A tryptophan lies amid the helices and loops that form this site on the target, holo-[acyl-carrier-protein] synthase, with hydrophobic side chains beside it and charged ones nearby.

Target sequence: MIVGVGIDVVDVARFMATIERVPALRTRLFTPDERDLPDASLAARFAAKEAIAKALGAPPGMSWQDATVRRVVGAQPVVEMTGTVLARARELGVDRFHLSISHDAGIASAMVVAERD

Starting design, a 65-residue minibinder: SYSELLTDDEIEEAEVFFELVFKSEERARKVMTRFLRNVARDDKRPLTDDQAFDIANQIIRKVKQ

A model of the two together, with the target as the first chain:
Amino acid sequence: MIVGVGIDVVDVARFMATIERVPALRTRLFTPDERDLPDASLAARFAAKEAIAKALGAPPGMSWQDATVRRVVGAQPVVEMTGTVLARARELGVDRFHLSISHDAGIASAMVVAERD
Amino acid sequence: SYSELLTDDEIEEAEVFFELVFKSEERARKVMTRFLRNVARDDKRPLTDDQAFDIANQIIRKVKQ
């Protein structure tokens, strides 16, 4: 059963300019393990975090650092949930996420489907 | 005034973040409220939802003037 869906689209150049202008945002939005990723990868991660939040109803207390996208070469990206994101997923009975990320034409996009059995 | 609840650097972060996420005022208010809750929590001075919402509205008005 689909509990929620989310989509987000990020202009990569605009995102990179924002992080350069206010570097503290990198710390606010990303975990220590994510912060060293290339800028285009960070833009895609932000789109994914926003899509995840939308799929879960975007409650005001949800932390961007509590949703991490792991990517293994040759595999689909997966969502790791902790803290505020995990708690919200449990409230909704969500037991599975499907995540797709695309980067083309200067745009990073992410789509998320949240499911429960 | 929110200058007693957030530092000048935090306000600047929020203003720039608003510019990044703005698509409509309704959506921006939600995302900004969430952002401010997180900023305040990181600084160990948590805001209520209402406080964060009020600050978000004030920042949005300031940036859009």

That tryptophan is target W64. Binder helix 1 sets F17 against it and L20 against nearby target F15, T18 and F46, while binder helix 2 reaches it with V31, R34, F35 and N38. Each trial mutates the current lead, meaning the best design so far. All structures and outcomes here are model predictions, untested by experiment.

## Trial 1: V31T, R37L, N38L

In binder helix 2, V31 rests on target W64, and R37 grazes target P60 and G61. Binder N38 lies against target S63 and W64, hydrogen-bonding to S63 and the M62 backbone.

With these mutations, the binder may well bind less avidly, the model predicts. No reliable bound structure emerges, and the starting design stays. Leucine cannot make the asparagine's side-chain hydrogen bonds, a plausible cost, although no mutation is isolated.

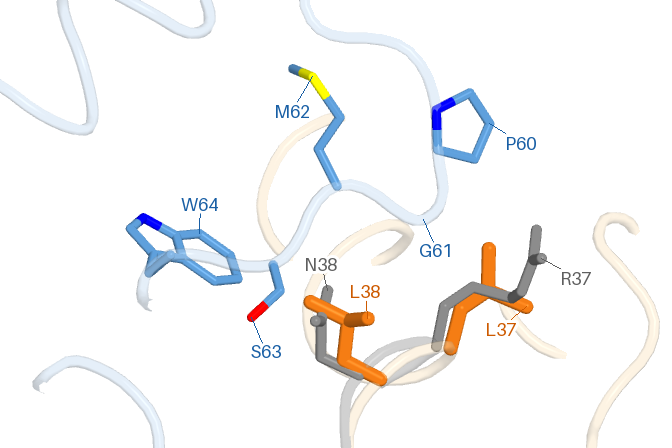
N38L and R37L beside target P60 through W64, with old side chains gray, new ones orange and target residues blue. Only one of the repeated predictions is pictured each time, with dashes for its possible hydrogen bonds; the description keeps to bonds found in a majority of the models.

## Trial 2: R34L, R37F

Binder R34 forms a salt bridge with target E50, hydrogen-bonds to the M62 backbone and lies along M62 and W64. Binder R37 only skims the target loop.

The predicted effect on binding: probable large impairment. The model cannot place this variant with confidence. Losing the polar anchoring of R34 is a likely cause, though the new phenylalanine may contribute.

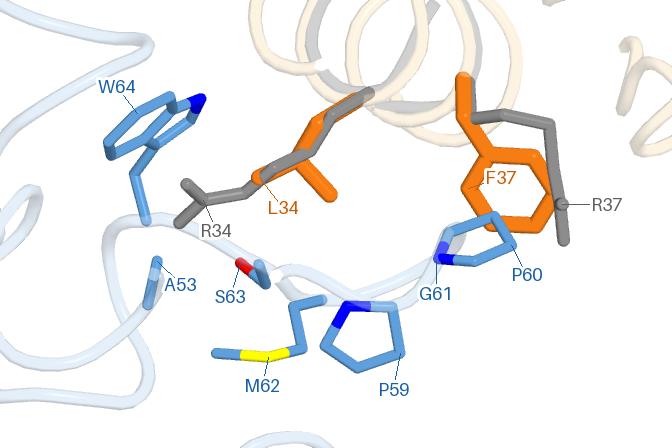
R34L and R37F near target A53 and P59 through W64.

## Trial 3: R27Q, R37L, D43N

Along binder helix 2, R27 presses against the like-charged target K54, R37 brushes target P60 and G61, and D43 just reaches target R28.

Compared with the current lead, this binder shows a predicted gain in affinity, and all three mutations carry forward. Binder L37 settles onto target P60 and G61, Q27 has no lasting contact, and N43 remains marginal. Elsewhere, binder V16 gains target T18 and binder D49 leaves target P60. Reduced repulsion and better nonpolar packing could both help.

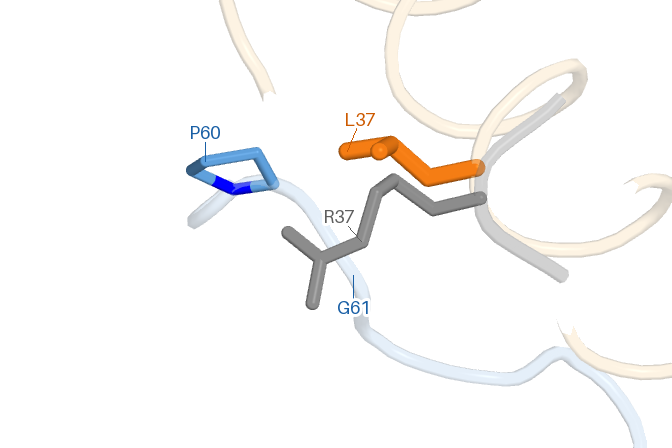
R37L beside target P60 and G61.

## Trial 4: F35I, N38E

Binder F35 sits among target L25, R28 and W64. A turn along, binder N38 bonds to the target M62 backbone and touches S63 and W64.

With F35I and N38E, the binder is expected to bind far less avidly. Its placement becomes uncertain. Isoleucine may underfill the ring's space, and glutamate cannot donate a side-chain hydrogen bond; either could be responsible.

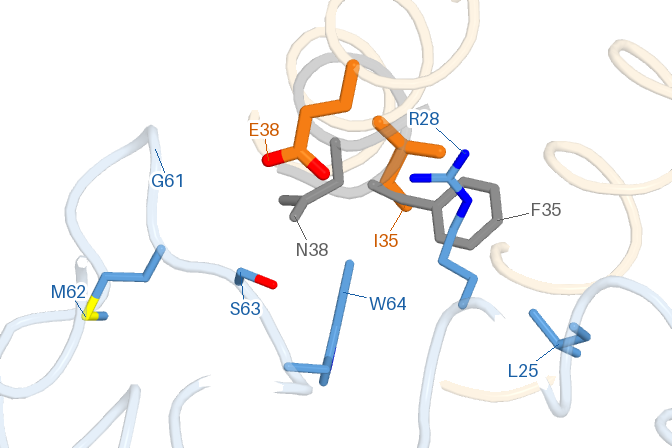
F35I and N38E with target L25, R28 and G61 through W64.

## Trial 5: V16T, D42Q

Binder V16, in helix 1, contacts target T18 and V22. Binder D42, in helix 2, forms a salt bridge with target R28.

The modelled verdict: probable severe impairment, with no dependable pose. Threonine brings a hydroxyl into a nonpolar contact and glutamine removes the bridge's negative charge, but their effects cannot be separated.

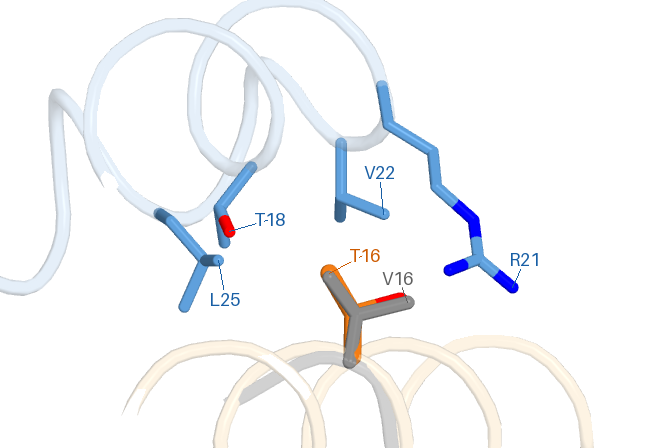
V16T, laid onto the earlier design's pose, with target T18, R21, V22 and L25.

## Trial 6: E19P, R41K

In helix 1, binder E19 makes a backbone hydrogen bond to target R14 and a salt bridge with target R21. In helix 2, binder R41 bonds to the target G61 backbone.

Against the current lead, the variant shows essentially no change in computed affinity and is not kept. Binder P19 only grazes target R14, and K41 finds no steady partner. Binder V16 and L20 lose target T18, and L20 loses its bond to target R14. These contacts may be dispensable; nothing visible compensates for them.

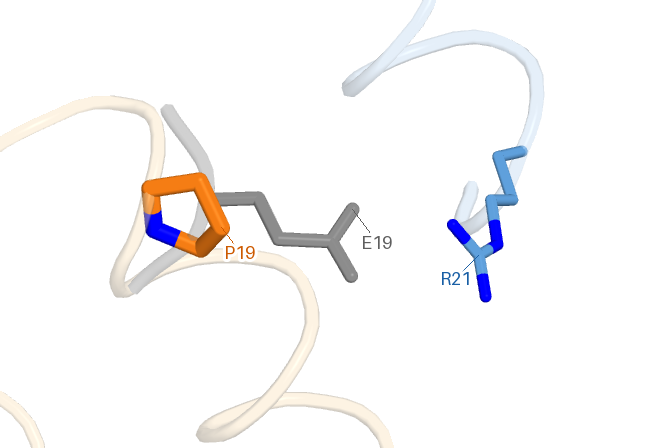
E19P beside target R21.

## Trial 7: R34I

This mutation replaces only the binder arginine that links target E50, M62 and W64.

With R34I, the binder may well bind far less avidly, by the model's estimate. No trustworthy pose remains. A short, branched hydrocarbon has neither arginine's reach nor its charge and hydrogen-bond donors, which suggests that R34L alone could account for trial 2.

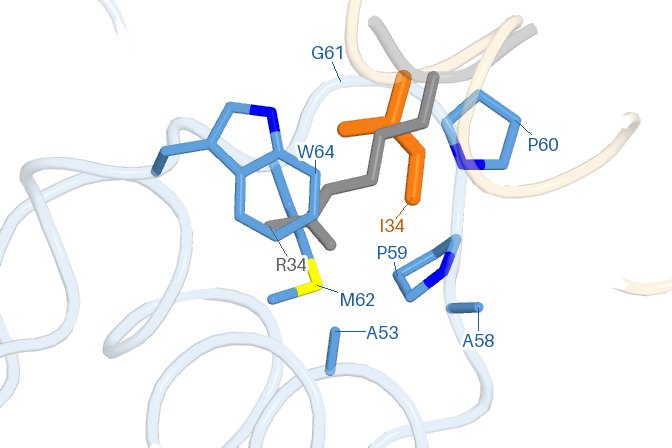
R34I among target A53, A58 through M62, and W64.

## Trial 8: L20A, K23G, N38H

Binder L20 covers target F15, T18 and F46, and its backbone bonds to R14. Binder loop residue K23 pairs with target D8 and bonds to the V9 backbone, but lies near the positive target K54. Binder N38 meets target M62, S63 and W64.

The forecast for binding: probable impairment. The bound arrangement is unresolved. Alanine gives up hydrophobic surface and histidine may fit poorly against the loop, while the glycine's share is unknown.

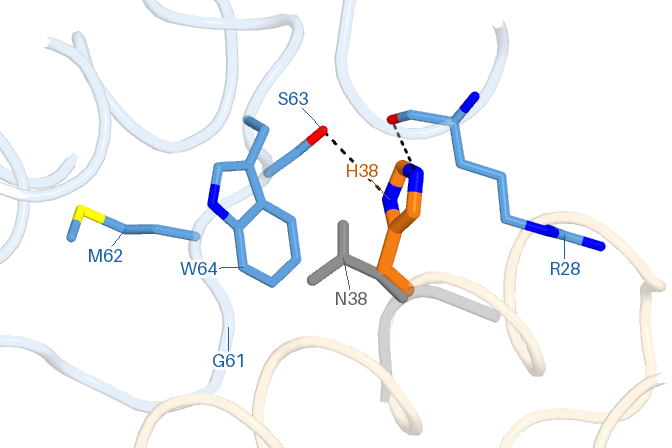
N38H near target R28 and G61 through W64.

## Trial 9: F17W, L20F

In helix 1, binder F17 nestles among target L25, L29, F46 and W64, and binder L20 lies on target F15, T18 and F46.

Relative to the current lead, this binder shows a predicted loss of affinity. Binder W17 no longer touches target L25, while F20 keeps the leucine's contacts and adds packing on target R14. Binder V16, V21 and K23 lose target T18, F46 and D8, respectively. The larger rings may nudge their neighbours out of position.

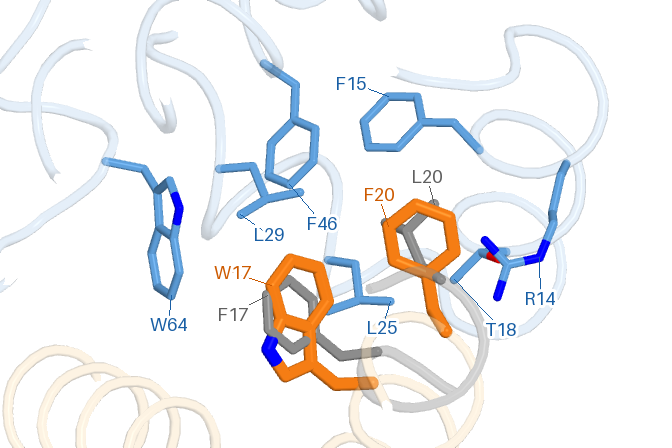
F17W and L20F with target R14, F15, T18, L25, L29, F46 and W64.

## Trial 10: E12Y, Q27E

Neither binder E12, in helix 1, nor Q27, in helix 2, has a persistent target contact.

With both mutations, the binder is predicted to bind more avidly, and it becomes the current lead. Binder Y12 leans on target V22, and binder E27 forms a salt bridge with target K54, though near the like-charged target D8. Binder L20 loses its backbone bond to target R14. The added packing, the charge pairing or both may explain the gain.

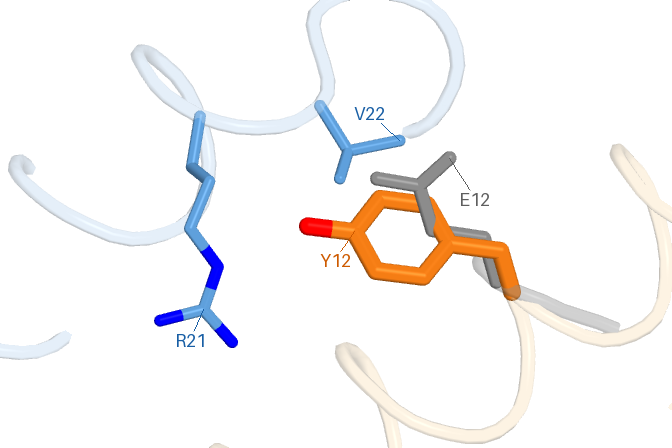
E12Y beside target R21 and V22.

## Trial 11: D8E, V31T

The binder's own D8, in helix 1, does not steadily engage the target. Binder V31 rests on target W64.

The computed result: a probable wash, so neither is kept. Binder E8 remains unengaged, and T31 only brushes target E50 and W64. Binder L37 gains target G61, R34 leaves target P60, and E27 is no longer near target D8. Threonine appears tolerated, which, together with trial 3, points to N38L as the likely liability in trial 1.

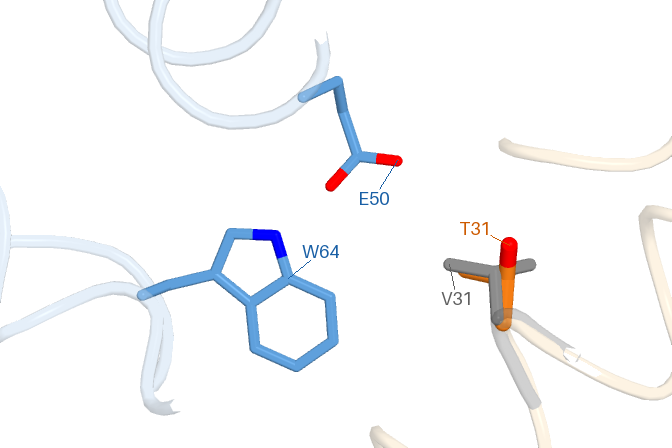
V31T near target E50 and W64.

## Trial 12: R34F, F35V, N43D

Binder R34 bridges to target E50 and contacts P60, M62 and W64. Binder F35 touches target L25, R28 and W64, while binder N43 has no regular partner.

In comparison to the current lead, this variant shows a large loss of modelled affinity and cannot be positioned reliably. Removing R34 could suffice, and the smaller valine may also leave a gap.

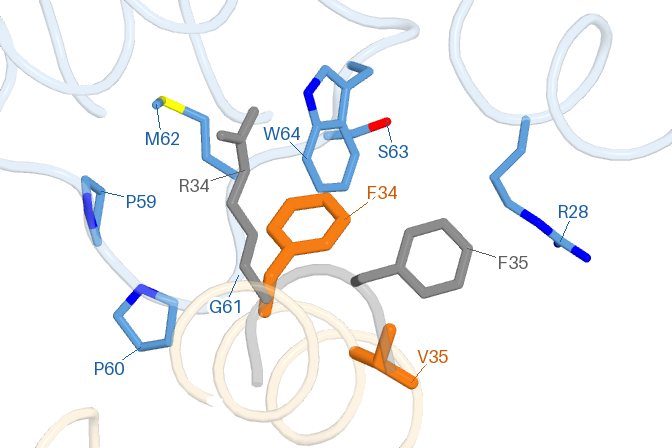
R34F and F35V, laid onto the earlier design's pose, with target R28 and P59 through W64.

## Trial 13: R34Y, N38W

Binder R34 and N38 both touch target W64 and hydrogen-bond to the M62 backbone. They also engage target E50 and S63, respectively.

With these aromatics, the binder is expected to bind far less avidly. No convincing complex forms in the model. Bulky rings probably cannot reproduce the polar geometry, and tyrosine offers no positive charge to target E50.

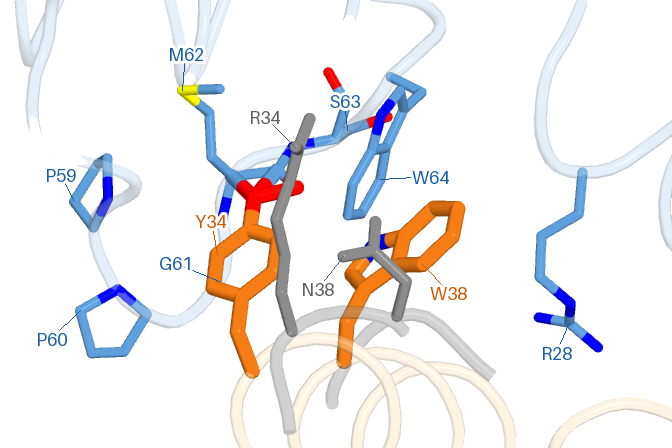
R34Y and N38W near target R28 and P59 through W64.

## Trial 14: F22S

Binder F22 sits in the loop between helices 1 and 2, without sustained target contact.

The prediction for F22S: probable improvement, and it carries forward. The serine makes no lasting contact either, and binder N38 loses its hydrogen bond to target S63. The contacts do not explain the gain; a small polar residue may simply suit this loop better.

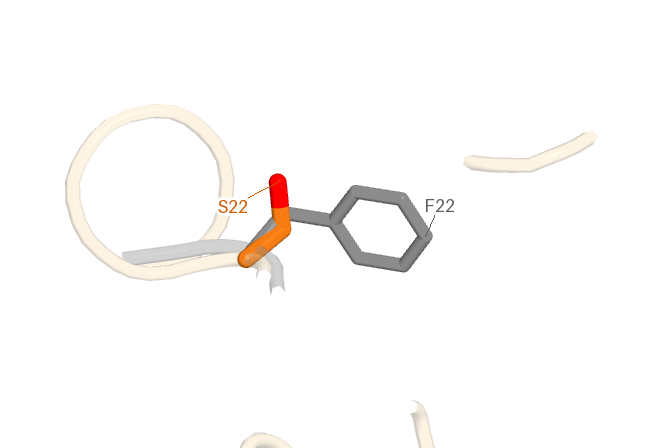
F22S, with no target residue close enough to be drawn.

## Trial 15: K23G, Q58E

Binder K23 forms a salt bridge with target D8 while lying close to target K54. Binder Q58, in helix 3, has no stable target contact.

Compared with the current lead, this binder shows a gain in predicted affinity, and both mutations stay. Neither new residue engages the target. Binder E13 gains target A24 and V16 gains target L25, while binder V21 leaves target F46. Less repulsion or a freer loop might let helix 1 resettle, though Q58E may contribute. The loss in trial 8 now seems more attributable to L20A or N38H.

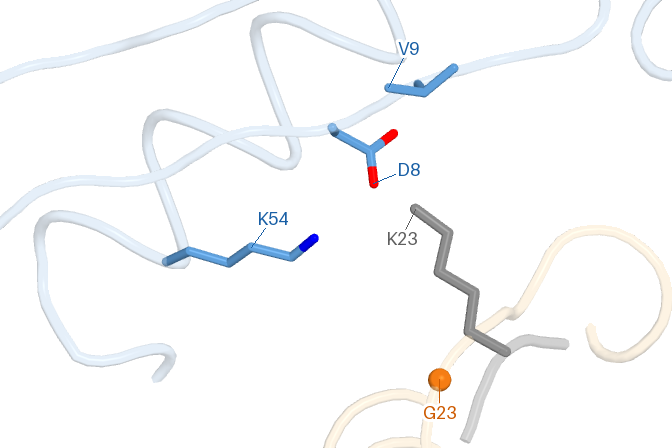
K23G near target D8, V9 and K54.

## Trial 16: D42E

Binder D42, late in helix 2, pairs with target R28.

With D42E, the binder may well bind less avidly, according to the model, and the mutation is dropped. The salt bridge survives and binder N38 gains packing on target S63, but binder E13 loses target L25. Since the charge is unchanged, the extra methylene probably disturbs the fit.

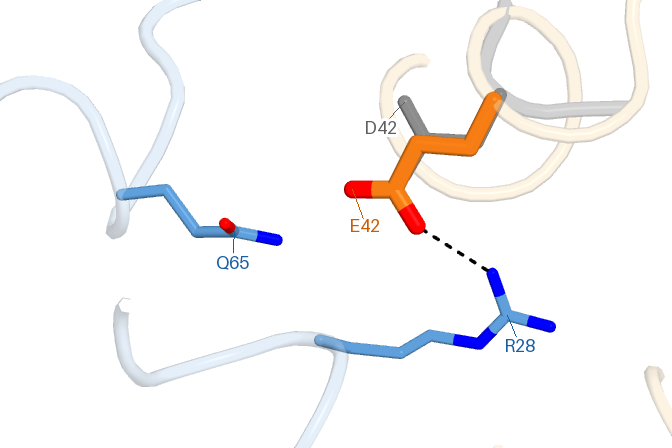
D42E beside target R28 and Q65.

## The resulting design

The best design comes from trial 15 and is predicted to bind far better than the start. It carries E12Y, F22S, K23G, R27E (by way of glutamine), R37L, D43N and Q58E, and its interface is modelled with confidence.

Final sequence: SYSELLTDDEIYEAEVFFELVSGSEEEARKVMTRFLLNVARDNKRPLTDDQAFDIANEIIRKVKQ

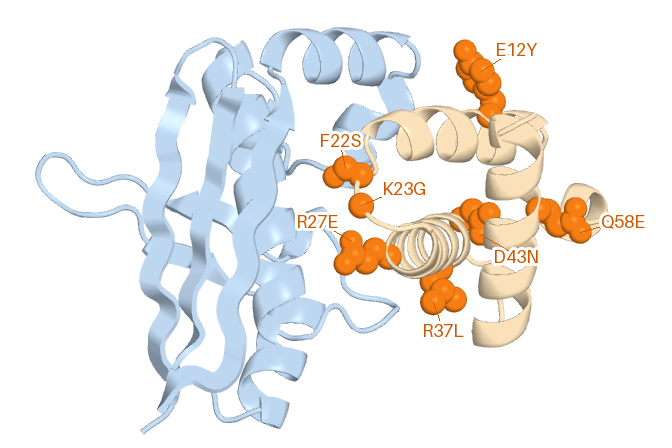
The final complex, with the target pale blue, the binder pale orange and side chains that differ from the start as orange spheres.

## What this target wants

The predictions favor a hydrophobic core of moderate bulk: binder F17 and F35 against target L25 and W64, flanked by binder V16 and L20. Variants that enlarge, shrink or add polarity to these residues fare worse, although each carries multiple mutations.

Beside that core, they favor specific polar side chains. Binder position 34 calls for arginine, reaching target E50 and the M62 backbone. Position 42 prefers aspartate to glutamate opposite target R28. Position 38 appears to want a compact hydrogen-bond donor such as asparagine, though it is never changed alone.

At the rim, the favored combinations put binder Y12 on target V22, binder L37 on target P60, and small residues at binder loop positions 22 and 23. Binder positions 19, 31 and 41 look tolerant. The predictions argue against positive charge near target K54, hydrophobic or aromatic replacements for binder R34 and N38, and larger rings at binder positions 17 and 20 together.